The target was a fibronectin type-III domain-containing protein from Sauria.

Target sequence: MPDFINYTPASPSAPRVVDTTMHSISLAWSKPTYDGGADLLGYVLEMKEEGSEQWYRAHTTATLRNAEFIVTGLKTNQKYQFRVAATNVNGMSEFSESSAEIEPVERIGNLKT

Starting nanobody (VHH), numbered sequentially along the chain: QVQLQESGGGLVQAGGSLRLSCAASGRTFSRYDMGWFRQAPGKEREFVATVFAISGRTVYADFVKGRFTLSRDNAKNMVYLQMNSLKPEDTAVYYCGAARFAEYYGDEDEYDYWGQGTQVTVSS

In silico complex, binder last:
């Protein structure tokens, strides 16, 4: 067994949608089951647009502190996917599985759709 | 996995106020949309208000017209419905419901967990 902490965290769960508006998607995920032997420092959330192969960071800060984030400024009629990784002092985990495709839409108060 | 208990119902005169509470037990209360519905005798359960998980945004049925205010306290696992300017037509059993993501927030079928209800009676 190593005598020092040398591991990155396990991957978090795939992000799941917890709210949407016309221009935003709110996401939450579960912490990794294993922190790598060091406290988690944060998360990196990436997103891509439907039809693109390019993932890019969903936030302006280097990392996110909490296992949740509200992505704003999104285009209507555009689907997005998300993935998330956890970090500790030893580095960044593998990214989670990708989320389902999610479109920013206003929630509906009744079934007349 | 989530258990809900309403309280604060009672008898009140028209024009009066009442504050309903919903106490939640179970993990991850902050990740649930929390809604209030009501049911008068012989009628279907109807949407009153919901406060969304994470963002804390609130949405109300049109008949509320600013008379009710919904809030949540994630630290205490509580939801509060402040009801003002009560009318006799507000008489009903009020139910607290929880959903993981209520895309159709006025549809009771979106909510997976329910309390037992609290009676509100508004006399003229």

All structures were modelled, and every effect on binding reported here came from a computed interface score, not an experiment.

## Mutant 1: Ala53→Tyr

Binder Ala53, in CDR2, only grazed target Val18. Ala53→Tyr was inferior to the starting design by the score. The tyrosine packed against Val18 and hydrogen-bonded to target Glu68, but binder Arg31 and Arg57 lost hydrogen bonds to the target backbone. Accommodating the ring may have disturbed these neighbours.

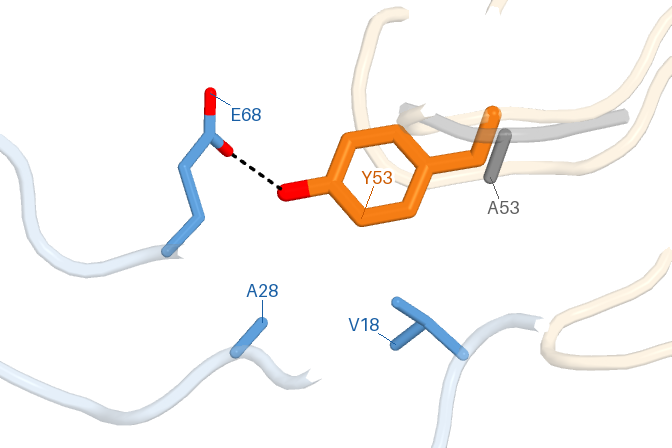
Ala53→Tyr beside target Val18, Ala28 and Glu68, with the old side chain gray, the new one orange and target residues blue. Each close-up shows one of several predicted models, with close polar atoms joined by dashes; the description keeps to bonds found in a majority of the models.

## Mutant 2: Phe52→Glu

Phe52→Glu replaced a CDR2 ring that lay against target Arg107. The edit was predicted to be strongly deleterious, and the mutant could not be placed confidently on the target. Although glutamate complements arginine in charge, it probably could not replace the flat packing surface, and target Asp19 may have repelled it.

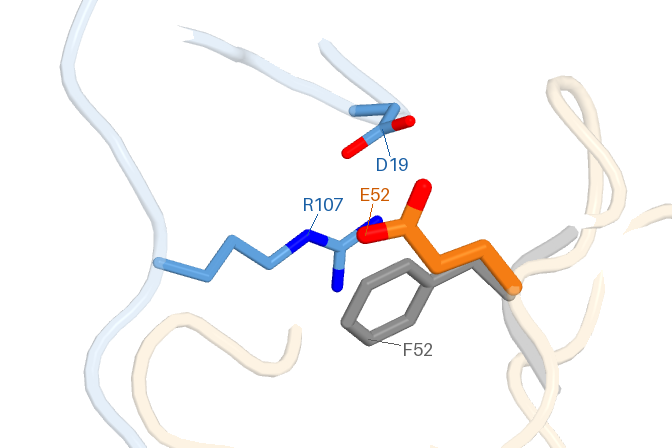
Phe52→Glu, laid onto the earlier design's pose, with target Asp19 and Arg107.

## Mutant 3: Ile54→Ser

CDR2 residue Ile54 packed against Val18 on a target strand. By the score, Ile54→Ser was inferior. No reliable binding pose emerged, plausibly because a small polar side chain left the hydrophobic valine uncovered.

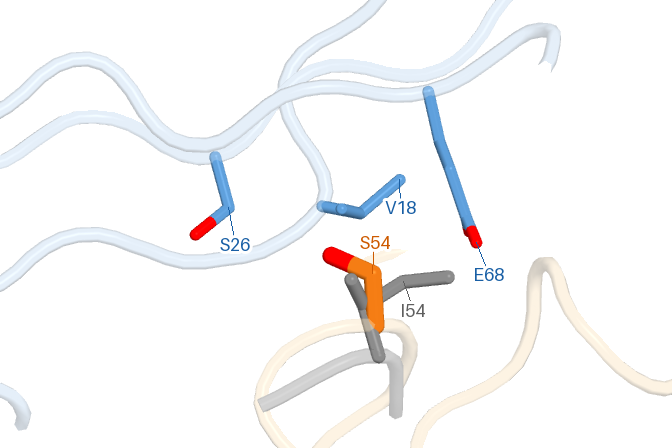
Ile54→Ser with target Val18, Ser26 and Glu68.

## Mutant 4: Tyr104→Trp

In CDR3, Tyr104 rested on Ile108 in a target loop. Tyr104→Trp was predicted to be beneficial and was carried forward. Tryptophan kept that contact and reached target Asn110, Leu111 and Lys112, while binder Ser55 gained packing against target Asp19. The larger, less polar side chain may have suited the surface around Ile108.

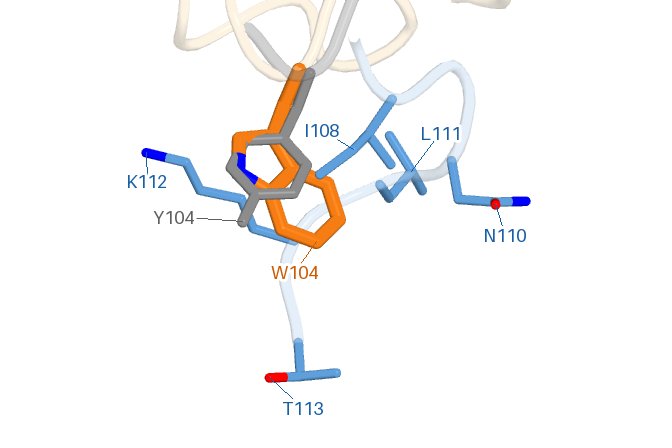
Tyr104→Trp with target Ile108, Asn110, Leu111 and Lys112.

## Mutant 5: Arg31→Asp

Arg31, in CDR1, sat near the like-charged target Arg16, packed against target Ala28 and hydrogen-bonded to the backbone of target Trp29 and Ala67. Arg31→Asp scored as inferior to the best design so far. Aspartate formed a salt bridge with Arg16 but gave up the other contacts, which apparently mattered more than the charge mismatch.

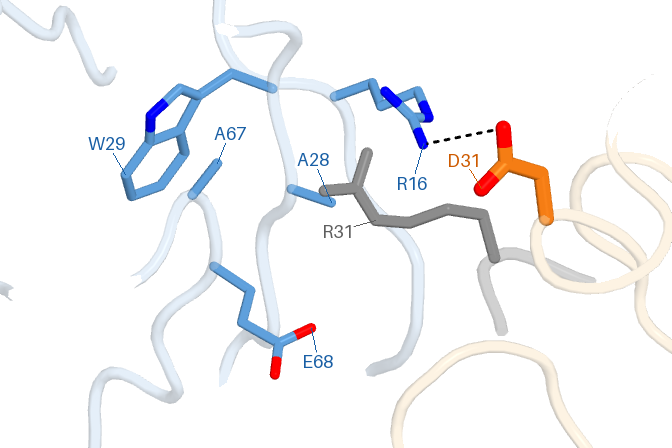
Arg31→Asp with target Arg16, Ala28, Trp29 and Ala67.

## Mutant 6: Arg57→Lys and Phe101→Glu

Arg57, in CDR2, formed a salt bridge with target Asp19 and contacted Thr21 and the Thr20 backbone. Phe101, in CDR3, covered target Val17, Val18, Asp19 and Arg107. Together, Arg57→Lys and Phe101→Glu were far inferior by the score, and the pose became uncertain. Placing an acid against valines and Asp19 was a plausible cause, but lysine also offers fewer hydrogen bonds than arginine, and the effects were not separated.

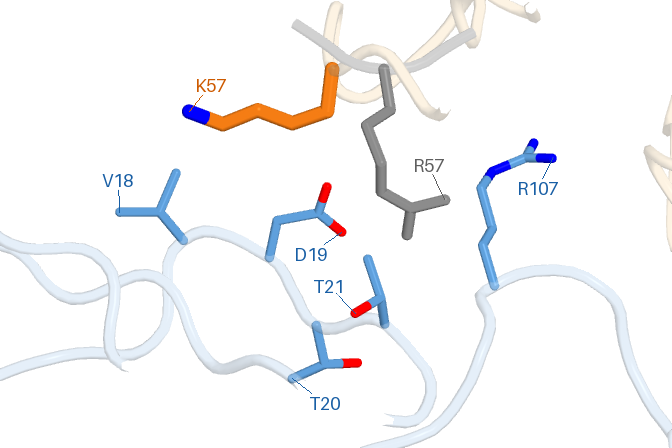
Arg57→Lys with target Asp19, Thr20, Thr21 and Arg107.

## Mutant 7: Tyr105→Phe

Tyr105, in CDR3, lay along target Arg107, Ile108 and Gly109, with a backbone-to-backbone hydrogen bond to Ile108. The prediction for Tyr105→Phe was deleterious. Phenylalanine kept all these contacts, although binder Ser55 no longer packed against target Asp19. The local contacts did not explain the cost of removing the hydroxyl.

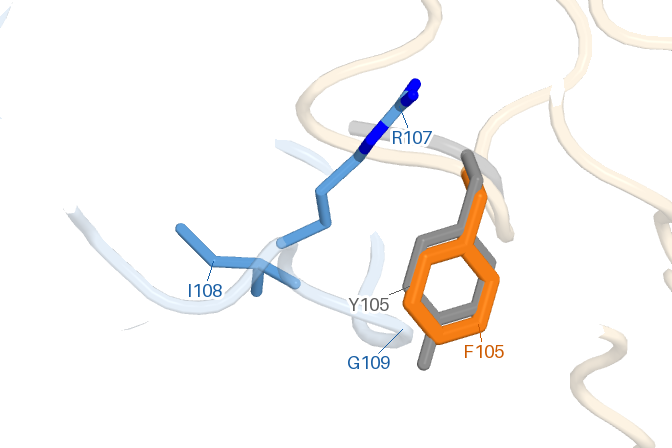
Tyr105→Phe with target Arg107, Ile108 and Gly109.

## Mutant 8: Glu103→Gln

Glu103→Gln removed the charge from a CDR3 residue whose backbone paired with that of target Ile108. This mutant was inferior by the score. The pairing survived, while binder Trp104 lost contact with target Asn110. A small loop adjustment was possible, but no clear cause emerged.

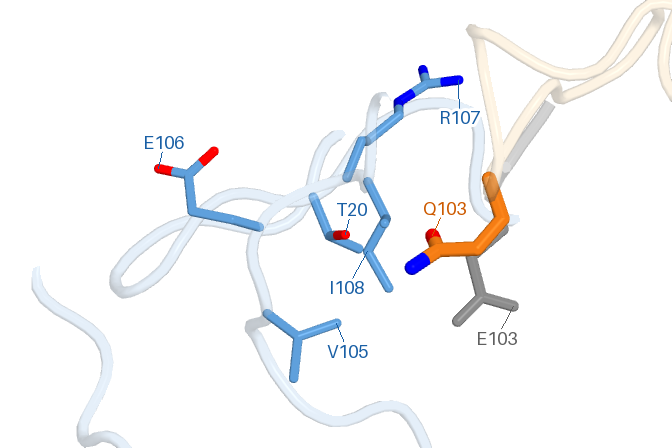
Glu103→Gln with target Val105, Glu106, Arg107 and Ile108.

## Mutant 9: Arg31→Pro and Phe101→Met

Arg31→Pro altered the residue touching target Ala28 and the nearby backbone, and Phe101→Met replaced the ring spanning target Val17 to Asp19 and Arg107. The pair was predicted to be strongly deleterious. Proline made no stable target contact, whereas methionine kept the phenylalanine's partners. Lost CDR1 hydrogen bonds, lost aromatic packing or both could have been responsible.

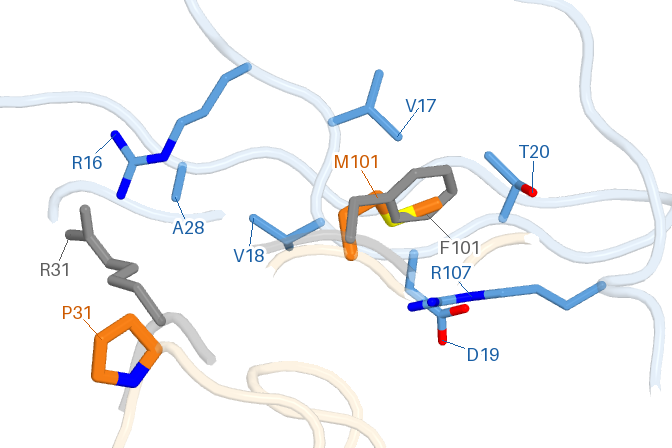
Arg31→Pro and Phe101→Met with target Arg16, Val17, Val18, Asp19, Ala28 and Arg107.

## Mutant 10: Phe52→Trp and Ile54→Trp

In the best design so far, Phe52 contacted target Asp19 and Arg107, and Ile54 contacted target Val18 and Glu68. The score rated Phe52→Trp with Ile54→Trp far inferior. Trp54 reached target Ile70 and hydrogen-bonded to Glu68, but Trp52 lost Asp19, and binder Arg31, Ser55 and Arg57 each lost a contact. Two bulky rings together may have crowded CDR2.

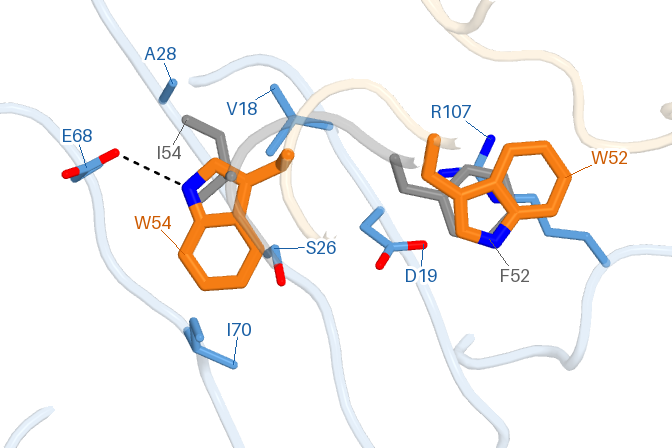
Phe52→Trp and Ile54→Trp with target Val18, Asp19, Glu68, Ile70 and Arg107.

## Mutant 11: Ala102→Gly

Ala102, in CDR3, hydrogen-bonded through its backbone to target Arg107. Ala102→Gly was superior by the score and joined Trp104 in the best design so far. The bond persisted, binder Phe101 gained contact with target Thr20, and binder Glu103 packed against target Ile108. Binder Arg57 also no longer sat close to the like-charged Arg107. Losing the methyl group probably let the loop settle more closely.

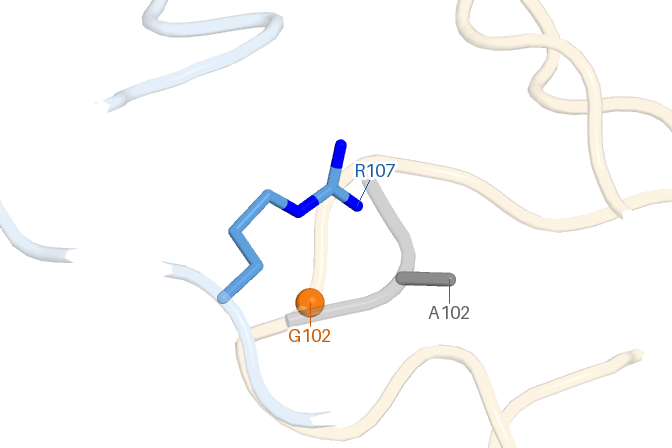
Ala102→Gly with target Arg107.

## Mutant 12: Ser55→Phe and Glu103→Tyr

Ser55, in CDR2, touched and hydrogen-bonded to target Asp19, while Glu103 packed and paired backbones with target Ile108. Combining Ser55→Phe and Glu103→Tyr was predicted to be beneficial, and both were retained. Phe55 spread across target Val18, Ser26, Glu68, Phe69 and Ile70, and Tyr103 reached target Val105 while keeping the backbone pairing. The added hydrophobic coverage probably outweighed contacts lost at binder positions 31, 55 and 57, although neither edit was tested alone.

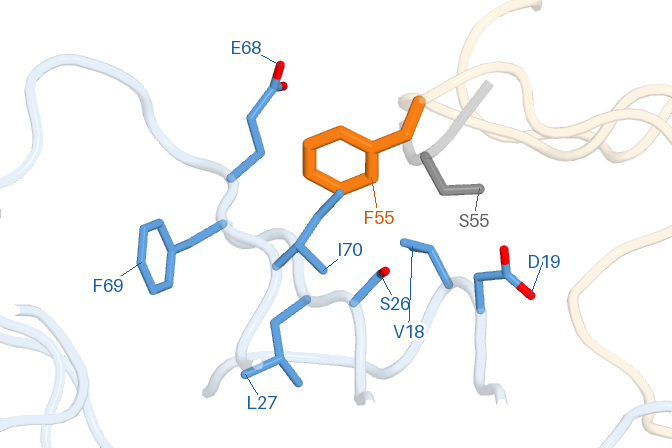
Ser55→Phe with target Val18, Asp19, Ser26, Glu68, Phe69 and Ile70.

## Mutant 13: Phe52→Gln and Gly102→Asn

Phe52→Gln and Gly102→Asn changed two residues that met target Arg107, through ring packing and a backbone hydrogen bond respectively. The mutant was far inferior by the score and yielded no dependable pose. Losing the ring or filling the space freed by glycine could each have disrupted the fit.

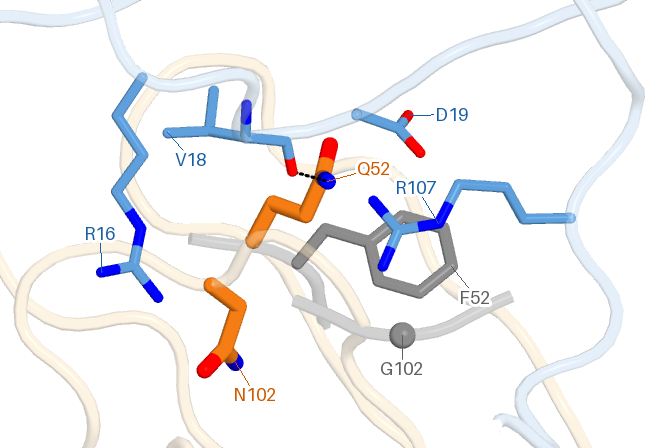
Phe52→Gln and Gly102→Asn with target Arg16, Val18, Asp19 and Arg107.

## Mutant 14: Trp104→Met

At this stage, binder Trp104 packed against target Ile108 and Lys112. Trp104→Met was predicted to be neutral, and tryptophan was kept. Methionine touched only Ile108, suggesting that nonpolar packing there mattered more than an aromatic ring or the reach to Lys112.

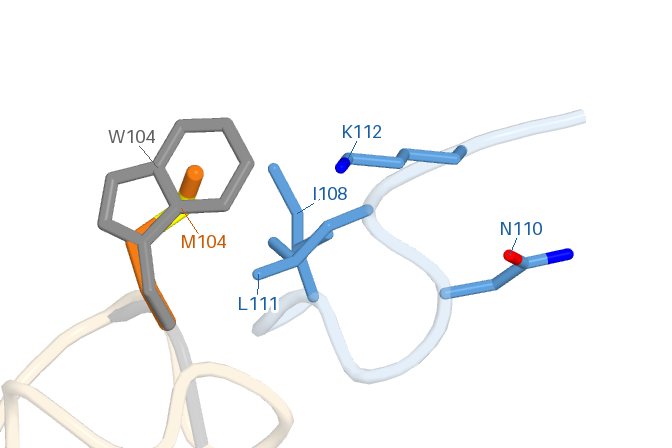
Trp104→Met with target Ile108, Asn110, Leu111 and Lys112.

## Mutant 15: Tyr105→Phe

Tyr105→Phe was applied to the updated design, where the tyrosine still lay along target Arg107 to Gly109. Here the edit was predicted to be strongly deleterious. Phenylalanine preserved those contacts, but binder Gly106 lost its backbone hydrogen bond to target Ile108, and binder Ile54 lost target Ala28. The hydroxyl may have helped position the loop, although it had no identified target partner.

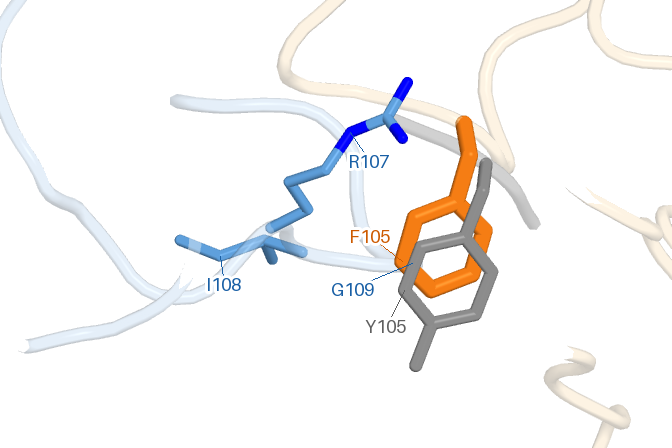
Tyr105→Phe in the updated design, with target Arg107, Ile108 and Gly109.

## Mutant 16: Ile54→Arg

Binder Ile54 now sat among target Val18, Ala28 and Glu68. Ile54→Arg proved far inferior by the score. Arginine kept Val18 and formed a salt bridge with Glu68, but the pose shifted. Despite some new contacts elsewhere, binder Asp33 lost its salt bridge with target Arg107, and both Phe52 and Phe55 lost packing. The long, charged side chain apparently could not fit without moving the binder.

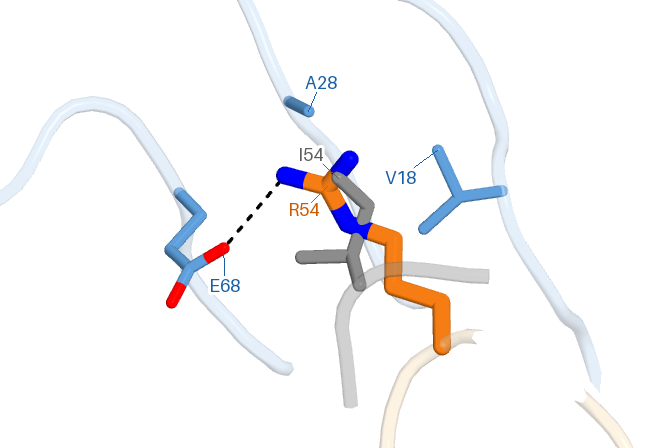
Ile54→Arg with target Val18, Ala28 and Glu68.

## The best design and the target's preferences

Mutant 12 was the best design overall, carrying Ser55→Phe, Ala102→Gly, Glu103→Tyr and Tyr104→Trp. It was far superior to the start by the score, and its interface was modelled with confidence.

Final sequence: QVQLQESGGGLVQAGGSLRLSCAASGRTFSRYDMGWFRQAPGKEREFVATVFAIFGRTVYADFVKGRFTLSRDNAKNMVYLQMNSLKPEDTAVYYCGAARFGYWYGDEDEYDYWGQGTQVTVSS

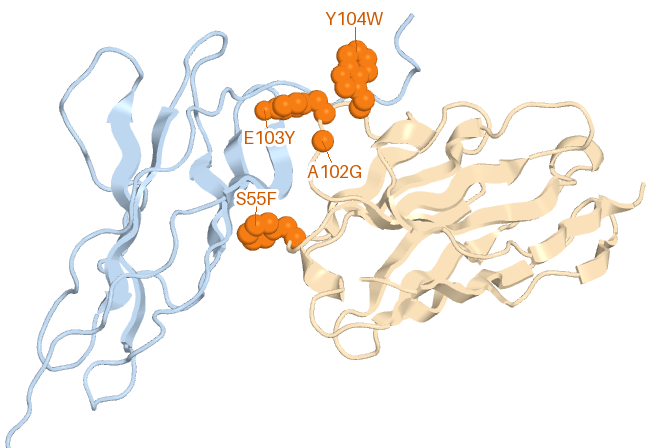
The whole final complex, with the target pale blue, the binder pale orange and side chains that differ from the start as orange spheres.

The predictions favored hydrophobic coverage of the target strands around Val18. On the binder, this meant a compact isoleucine at 54, alanine rather than tyrosine at 53, and phenylalanines at 52, 55 and 101, with Phe52 and Phe101 also flanking target Arg107. Support for Phe55 and Phe101 came only from paired edits. The final model also held salt bridges from binder Asp33 to target Arg107 and from binder Arg57 to target Asp19.

Along the target loop at Arg107 to Gly109, the predictions favored CDR3 backbone hydrogen bonding, with glycine at binder position 102, tryptophan or methionine at 104, and tyrosine rather than phenylalanine at 105. Tyrosine at 103 was favored in combination with Phe55, whereas glutamine was disfavored.

The predictions argued against polar or charged replacements for Phe52 and Ile54, and against enlarging both to tryptophan. They also disfavored trading existing contacts for a new salt bridge, as at binder positions 31 and 54.